The binder covers a largely helical surface of the flagellar protein FliT from a Verrucomicrobiales bacterium. Along this surface, leucine, isoleucine, methionine and tryptophan side chains are interspersed with polar and charged ones. Every structure described here is computed, and every statement about binding is drawn from those models, with nothing measured.

Target sequence: MMKTDSTTTLLREWKRLSDAESTAITLRDWDELNRLLDEKSRLQGLLDDYEAEDYNAEGRALVSELINRTTLNQARLETEMTVVQGQIQDTDRAASNIRKVDQAYGAKPADNYWQTYS

Starting binder sequence: MSEFEEIMFEFEEEMKPLKKEIRAVRKGGDSEDAARRLIELLAQMDSLLWRMLIEIAKLIREKRRKKEEEEEEEEEKEDEEE

This is the structural model for those sequences.
């Protein structure tokens, strides 16, 4: 943990994480998105120690920018969830079709929560 | 309604009041108190988003396990009958 940080410093870091989040959504890198949300949660916890008077004009401008970026990221993510829904449906159909024909491809244990392709 | 649709419906319903309050606080002007409140609301939106992603990931994992179990049961029945 860095020494005493200003709210402006923490908000700039949040902006950096939000930019990385946008990239992760575009690439459908769900593991990276999960890690970024975890980092944001820690950062948000640090901000709990600050009071309203700690937000100067630059900080308030950063908050406004963060709202805009969060709104855009959520809209993009909702669009990508339509793709995830289709992947779930295709998995159900593929499993039904393959059940009797070919289980000899071997197990490819992808133990992560998310598929890495679109 | 599928399980996926239920998760997304709950997410959208819980997100609505947060988005509405953000708009209301912004209409009240640019103040230090508004900035602090907006940060709290953004954190709540991120927490809700993260919970939704975890639920979707669990749904995907559960469907994979269920299909694997069905395939194992089908194979065992065929071996016993033959």
């Amino acid at each position: 943990m860095m020494k005493t940080d200003s709210t402006t410093t923490l908000l700039r870091e949040w902006k950096r994480l939000s930019d990385a989040e946008s990239t992760a959504i575009t690439l459908r890198d769900w593991d990276e998105l999960n890690r970024l949300l975890d980092e944001k949660s820690r950062l948000q916890g640090l901000l709990d120690d600050y009071e309203a008077e700690d937000y100067n004009a630059e900080g308030r401008a950063l908050v406004s920018e963060l709202i805009n970026r969060t709104t855009l990221n959520q809209a993009r993510l909702e669009t990508e969830m339509t793709v995830v829904q289709g992947q779930i449906q295709d998995t159900d159909r593929a499993a039904s079709n393959i059940r009797k024909v070919d289980q000899a491809y071997g197990a490819k244990p992808a133990d992560n929560y998310w598929q890495t392709y679109s | 309604m599928s399980e996926f649709e239920e998760i997304m419906f709950e997410f959208e319903e819980e997100m609505k009041p947060l988005k509405k309050e953000i708009r209301a606080v912004r209409k009240g002007g640019d103040s230090e108190d508004a900035a602090r409140r907006l940060i709290e609301l953004l954190a709540q939106m991120d927490s809700l988003l993260w919970r939704m992603l975890i639920e979707i990931a669990k749904l995907i994992r559960e469907k994979r396990r269920k299909k694997e179990e069905e395939e194992e049961e089908e194979e065992e029945k065929e071996d016993e009958e033959e």

The starting design is an 82-residue minibinder that meets FliT with two helices and the loop between them. Helix 1 follows the target from S64 to I88. Helix 2 runs from target A52 and Y55, past W14 and L37, to I88 and W114. Each mutant is made from, and compared with, the best design so far, called the template.

## Mutant 1: A43F

A43F, in helix 2, is predicted to weaken binding greatly. The alanine rests against target Q44, and the phenylalanine reaches W14 and L47 as well. However, binder A35 and R36 lose target Y55, and binder I39 loses target L11. The ring probably acts as a wedge, gaining local contacts while lifting the preceding turns of the helix.

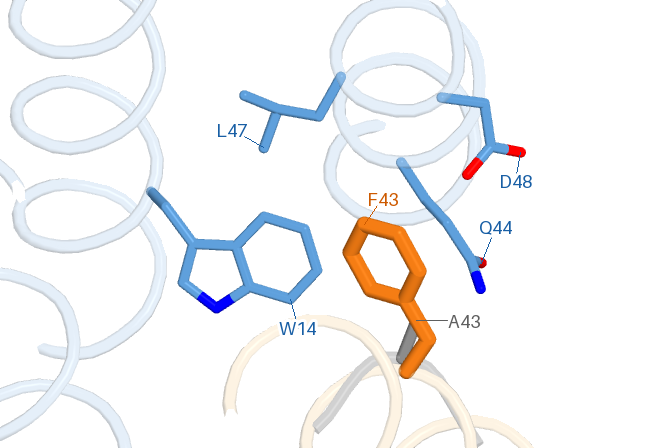
The A43F swap, with the old side chain in gray, the new one in orange and target W14, Q44, L47 and D48 in blue. In every panel, a dashed line is a polar contact in that particular model; the description keeps to bonds found in a majority of the models.

## Mutant 2: E32F+R64L

E32F+R64L ranks far lower than the template. Before the swaps, binder E32 lies against target A52 and E53, while binder R64 only grazes target N112 and Q115. With both charged residues of helix 2 made hydrophobic, the binder cannot be placed reliably, so there are no new contacts to interpret and neither swap can be singled out.

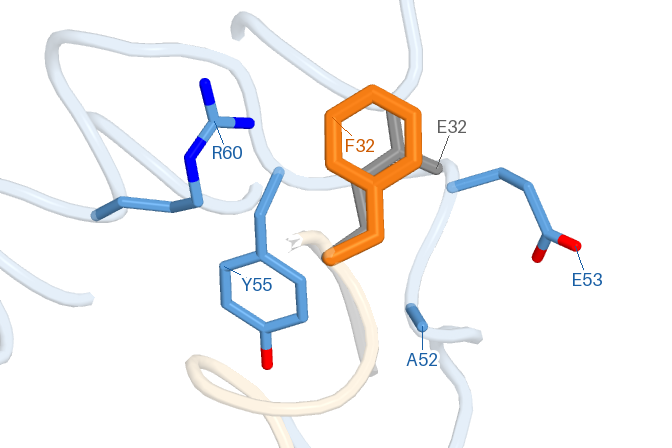
The E32F swap, shown with target A52, E53, Y55 and R60.

## Mutant 3: E32L+I60L

Predicted binding is sharply reduced for E32L+I60L. Binder L32 keeps the glutamate's contacts with target A52 and E53. Further along helix 2, L60 retains target I88 but loses W114. New contacts elsewhere, including a salt bridge from binder E70 to target R99, do not compensate. Either the altered branching at position 60 or the missing charge at position 32 could be responsible.

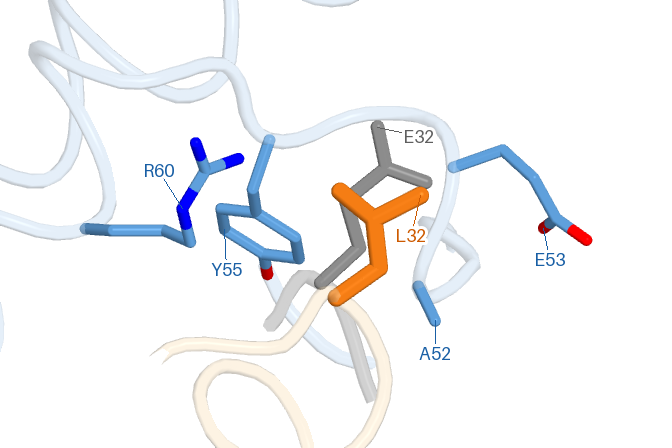
The E32L swap beside target A52, E53, Y55 and R60.

## Mutant 4: F11V

The calculation strongly disfavors F11V. Neither side chain at this helix 1 position has a steady target contact, yet the binder shifts. Binder F4 leaves target I88 and binder R36 leaves target Y50 and Y55, although binder R26 gains a hydrogen bond to target N68. The effect appears indirect, perhaps because the ring supports the binder's own fold better than valine, which is smaller and a poorer helix former.

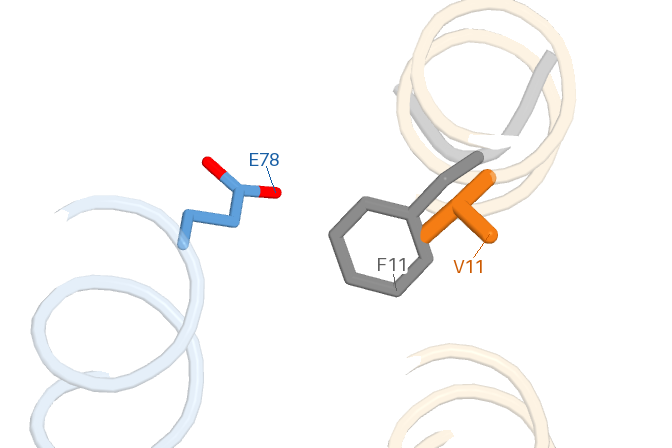
The F11V swap, shown with target E78.

## Mutant 5: E62K

With E62K, predicted binding is essentially unchanged. Neither glutamate nor lysine at this helix 2 position engages FliT consistently, which may explain why a full charge reversal is tolerated. The starting design remains the template.

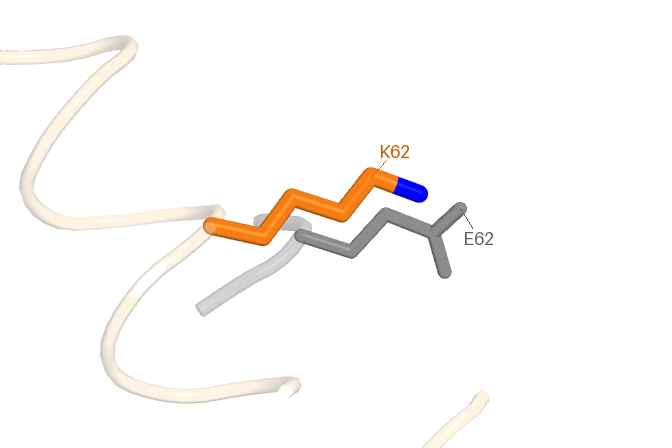
The E62K swap, with no target residue near enough to draw.

## Mutant 6: K66A

K66A ranks about level with the template. Position 66, late in helix 2, has no steady partner on the target before or after the swap. Binder I60 loses its contact with target I88 at no evident cost, and the swap is not kept.

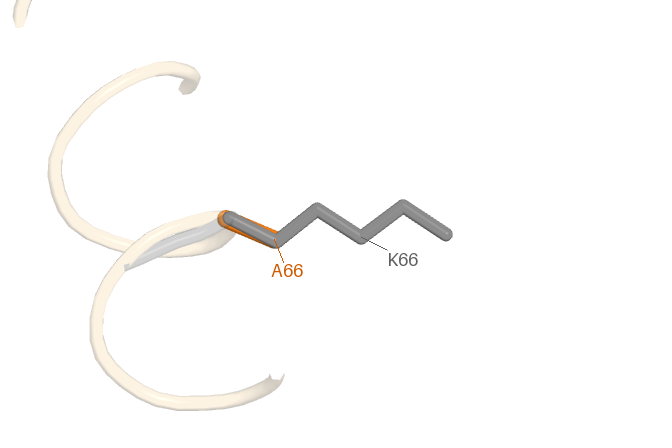
The K66A swap, with the old binder overlaid on the new pose and no target residue close enough to show.

## Mutant 7: D46S+E70Q

D46S+E70Q is predicted to weaken binding substantially. Binder D46, midway along helix 2, forms a salt bridge with target K40 and a hydrogen bond with Q44, despite lying near the like-charged target E21. Serine keeps only a hydrogen bond to K40, and binder W50 loses its hydrogen bond to target N34. Binder Q70 merely brushes target A95, where E70 had no steady contact. The thinner polar network around position 46 is the likelier cause, although the swaps are not tested separately.

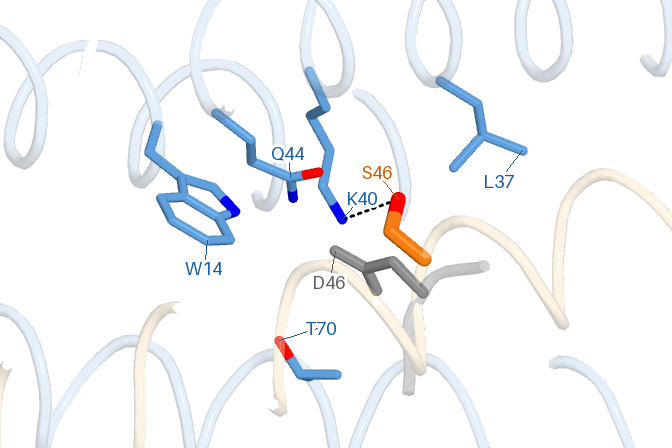
The D46S swap among target W14, L37, K40, Q44 and T70.

## Mutant 8: M52Y

M52Y ranks much lower. The helix 2 methionine lightly touches target L77 and M81, whereas the tyrosine finds no lasting contact. The binder shifts, gaining contacts with target T70, Q74 and E78 while losing others with I67, Y55 and L11. A rigid ring with a polar tip may fit this hydrophobic spot less readily than a flexible methionine.

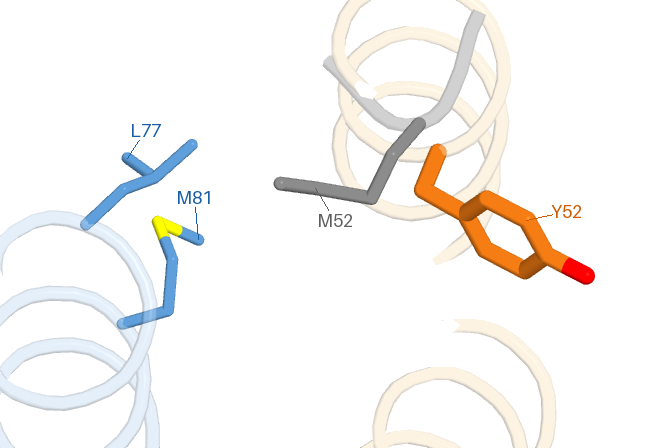
The M52Y swap near target L77 and M81.

## Mutant 9: W50I+I60L

W50I+I60L is heavily disfavored by the calculation. Binder W50 lies against target L37 and D38 and hydrogen-bonds to N34. Isoleucine contacts target E21 and L37 but has no side-chain donor for that bond. Binder L60 again lacks the contact with target W114, and as the pose shifts, binder D46 loses its hydrogen bond to target Q44. Both swaps remove interactions, so either may contribute.

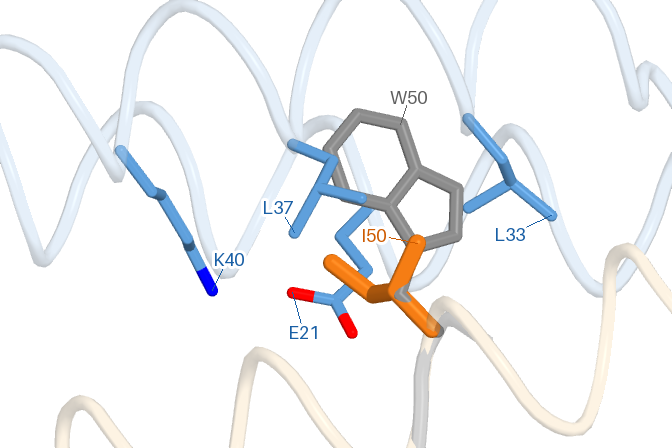
The W50I swap with target E21, L33, L37 and K40, the old binder overlaid on the new pose.

## Mutant 10: M45Q

M45Q is predicted to strengthen binding. Both methionine and glutamine at this helix 2 position only skim target T70 and Q74. The binder shifts, and its A35 loses target Y55. An amide may suit these polar neighbors better than a thioether, but the contacts themselves do not explain the gain. The M45Q design becomes the template.

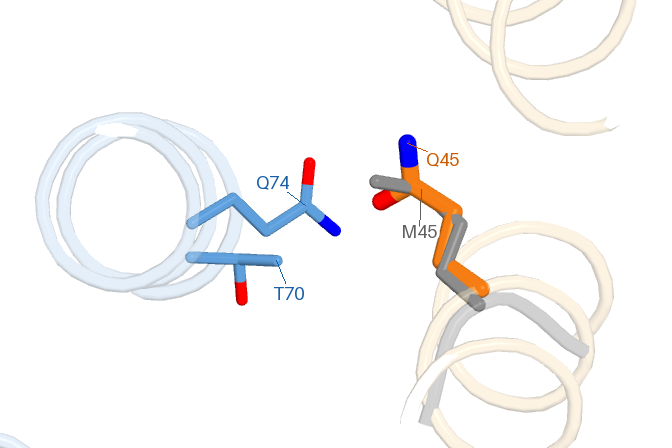
The M45Q swap next to target T70 and Q74.

## Mutant 11: F4Y+E32L

Against the new template, F4Y+E32L ranks far lower. Binder position 4 moves from target M81 and Q85 to the region from L47 to Y55, where the tyrosine hydrogen-bonds to Y55 and the backbone of L47. Binder position 32 travels the opposite way, from target A52 to Q87, I88 and W114. The binder thus appears to lie roughly end for end, and the new hydrogen bonds come at the expense of the original arrangement. Which swap drives this is unresolved.

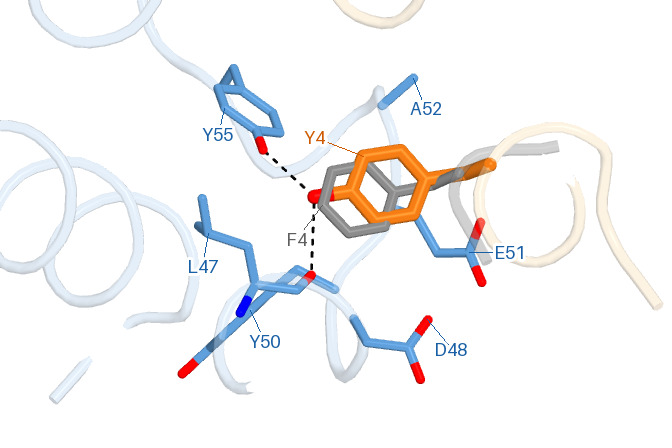
The F4Y swap with target L47, D48, Y50, E51, A52 and Y55, the old binder overlaid on the new pose.

## Mutant 12: M8K+A43F

Predicted binding is greatly reduced by M8K+A43F. In helix 1, M8 rests on target M81, while the lysine lies against E78 instead. Binder F43 again reaches target W14, Q44 and L47, and neighboring contacts again suffer: binder R36, L38 and I39 lose target Y50, V63 and L11, respectively. This shifted pose fits the wedge proposed for A43F alone, leaving the effect of M8K uncertain.

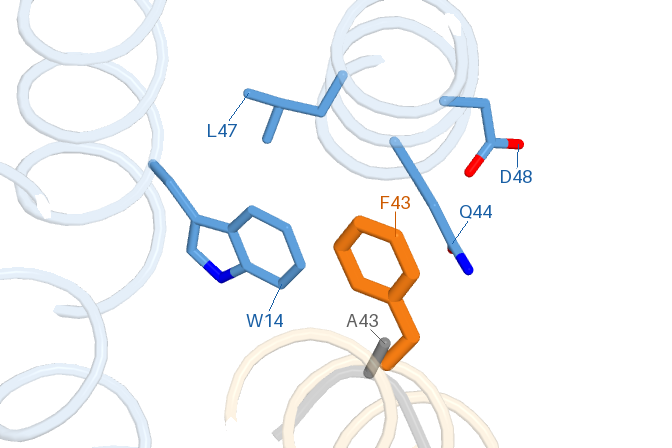
The A43F swap, shown with target W14, Q44, L47 and D48.

## Mutant 13: M15R+K63L

The calculation favors M15R+K63L. In helix 1, M15 lies against target Q74, whereas arginine forms a salt bridge with target E78 and may offset the repulsion between E78 and binder E12. In helix 2, leucine keeps the lysine's contact with target I88 and adds Q87, plausibly giving I88 a better hydrophobic partner. The binder shifts, bringing its F11 onto target M81 and taking its I39 off target L11 and W14. The gain cannot be assigned to either swap alone, and both join M45Q in the template.

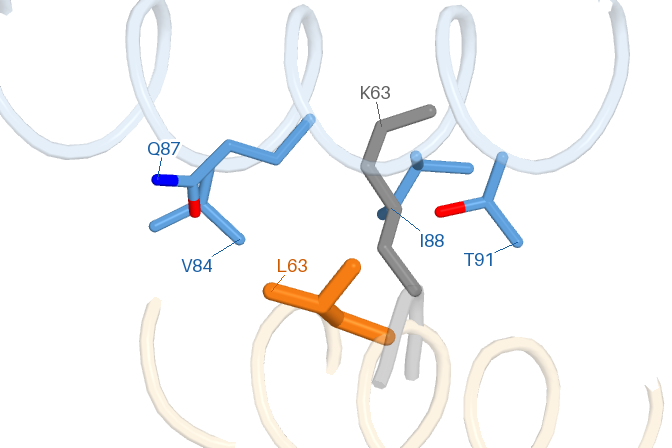
The K63L swap with target V84, Q87, I88 and T91, the old binder overlaid on the new pose.

## Mutant 14: L42F+E62D

L42F+E62D ranks far below this template. Before the swaps, binder L42 nestles among target W14, L66 and I67, and binder E62 now touches target I88. The mutant yields no dependable model of the complex. Phenylalanine may overfill the hydrophobic site, but a contribution from the shorter aspartate cannot be excluded.

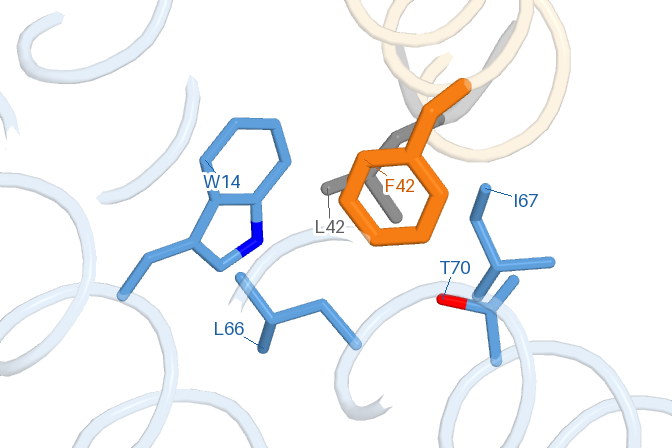
The L42F swap, shown with target W14, L66, I67 and T70.

## Mutant 15: E55D

E55D is predicted to weaken binding. Either acid at this helix 2 position makes only glancing contact with target M81. Binder L59 loses target V84, while binder W50 gains target S41. Aspartate is less suited to helices than glutamate, so the cost may arise through the binder's own structure.

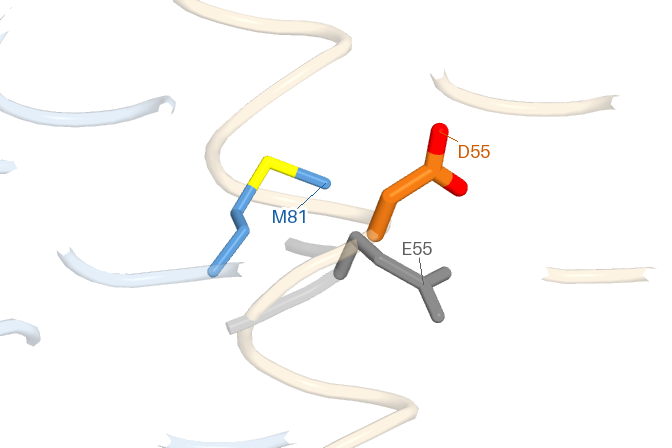
The E55D swap near target M81.

## Mutant 16: E62K

On the current template, E62K leaves predicted binding about the same. Glutamate and lysine both lie against target I88, presumably through their hydrocarbon segments, so the terminal charge seems to matter little. The swap is not carried forward.

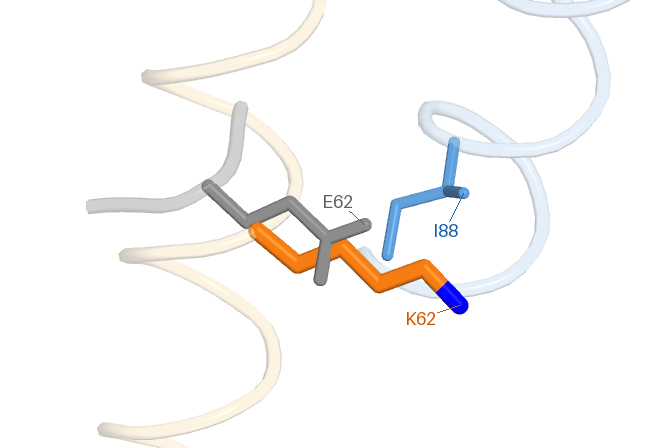
The E62K swap beside target I88.

## The final design

The best design overall is M15R+M45Q+K63L. It ranks higher than the starting binder, and its interface is predicted with confidence.

Final binder sequence: MSEFEEIMFEFEEERKPLKKEIRAVRKGGDSEDAARRLIELLAQQDSLLWRMLIEIAKLIRELRRKKEEEEEEEEEKEDEEE

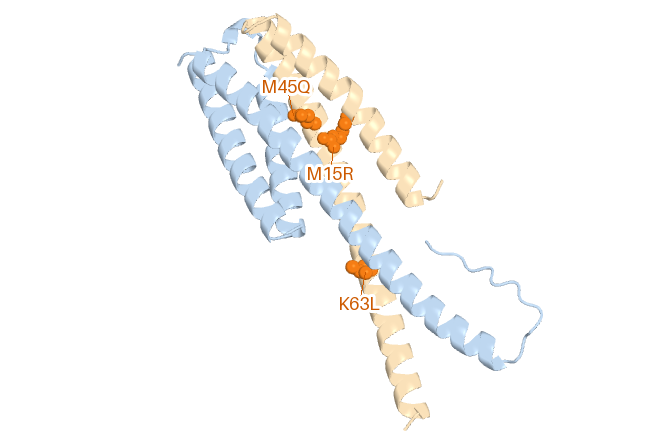
The whole final complex, with the target in pale blue, the binder in pale orange and the side chains that differ from the start as orange spheres.

## What FliT wants from a binder

The predictions favor a long hydrophobic face on helix 2. In the final model, binder L38, I39 and L42 cover the target patch formed by W14, Y55, V63, L66 and I67. Binder L49, M52, L53, I56, L59, I60 and L63 continue across target L37, W30, L77, M81, V84 and I88. From helix 1, F4, M8 and F11 converge on target M81. Several of these positions are never varied, so their roles rest on modelled contacts alone.

Matched polar groups accompany this face. Binder R15, D30, R36, D46 and K66 form salt bridges with target E78, R60, D48, K40 and D92, respectively. Binder W50 hydrogen-bonds to target N34, binder R26 to target S64 and N68, and binder Q45, in this final pose, to target T71. The calculation prefers glutamine to methionine at position 45, favors arginine at 15 together with leucine at 63, and accepts either charge at 62.

The predictions argue for keeping binder position 43 small, and against valine at 11, tyrosine at 52 and aspartate at 55, even though those three positions have little or no target contact when swapped. More tentatively, because the evidence comes from paired swaps, they favor retaining binder F4, E32, L42, D46, W50 and I60. Added aromatic bulk is best avoided at the sites tried: every mutant that introduces a new ring ranks far lower, even when that ring gains contacts of its own.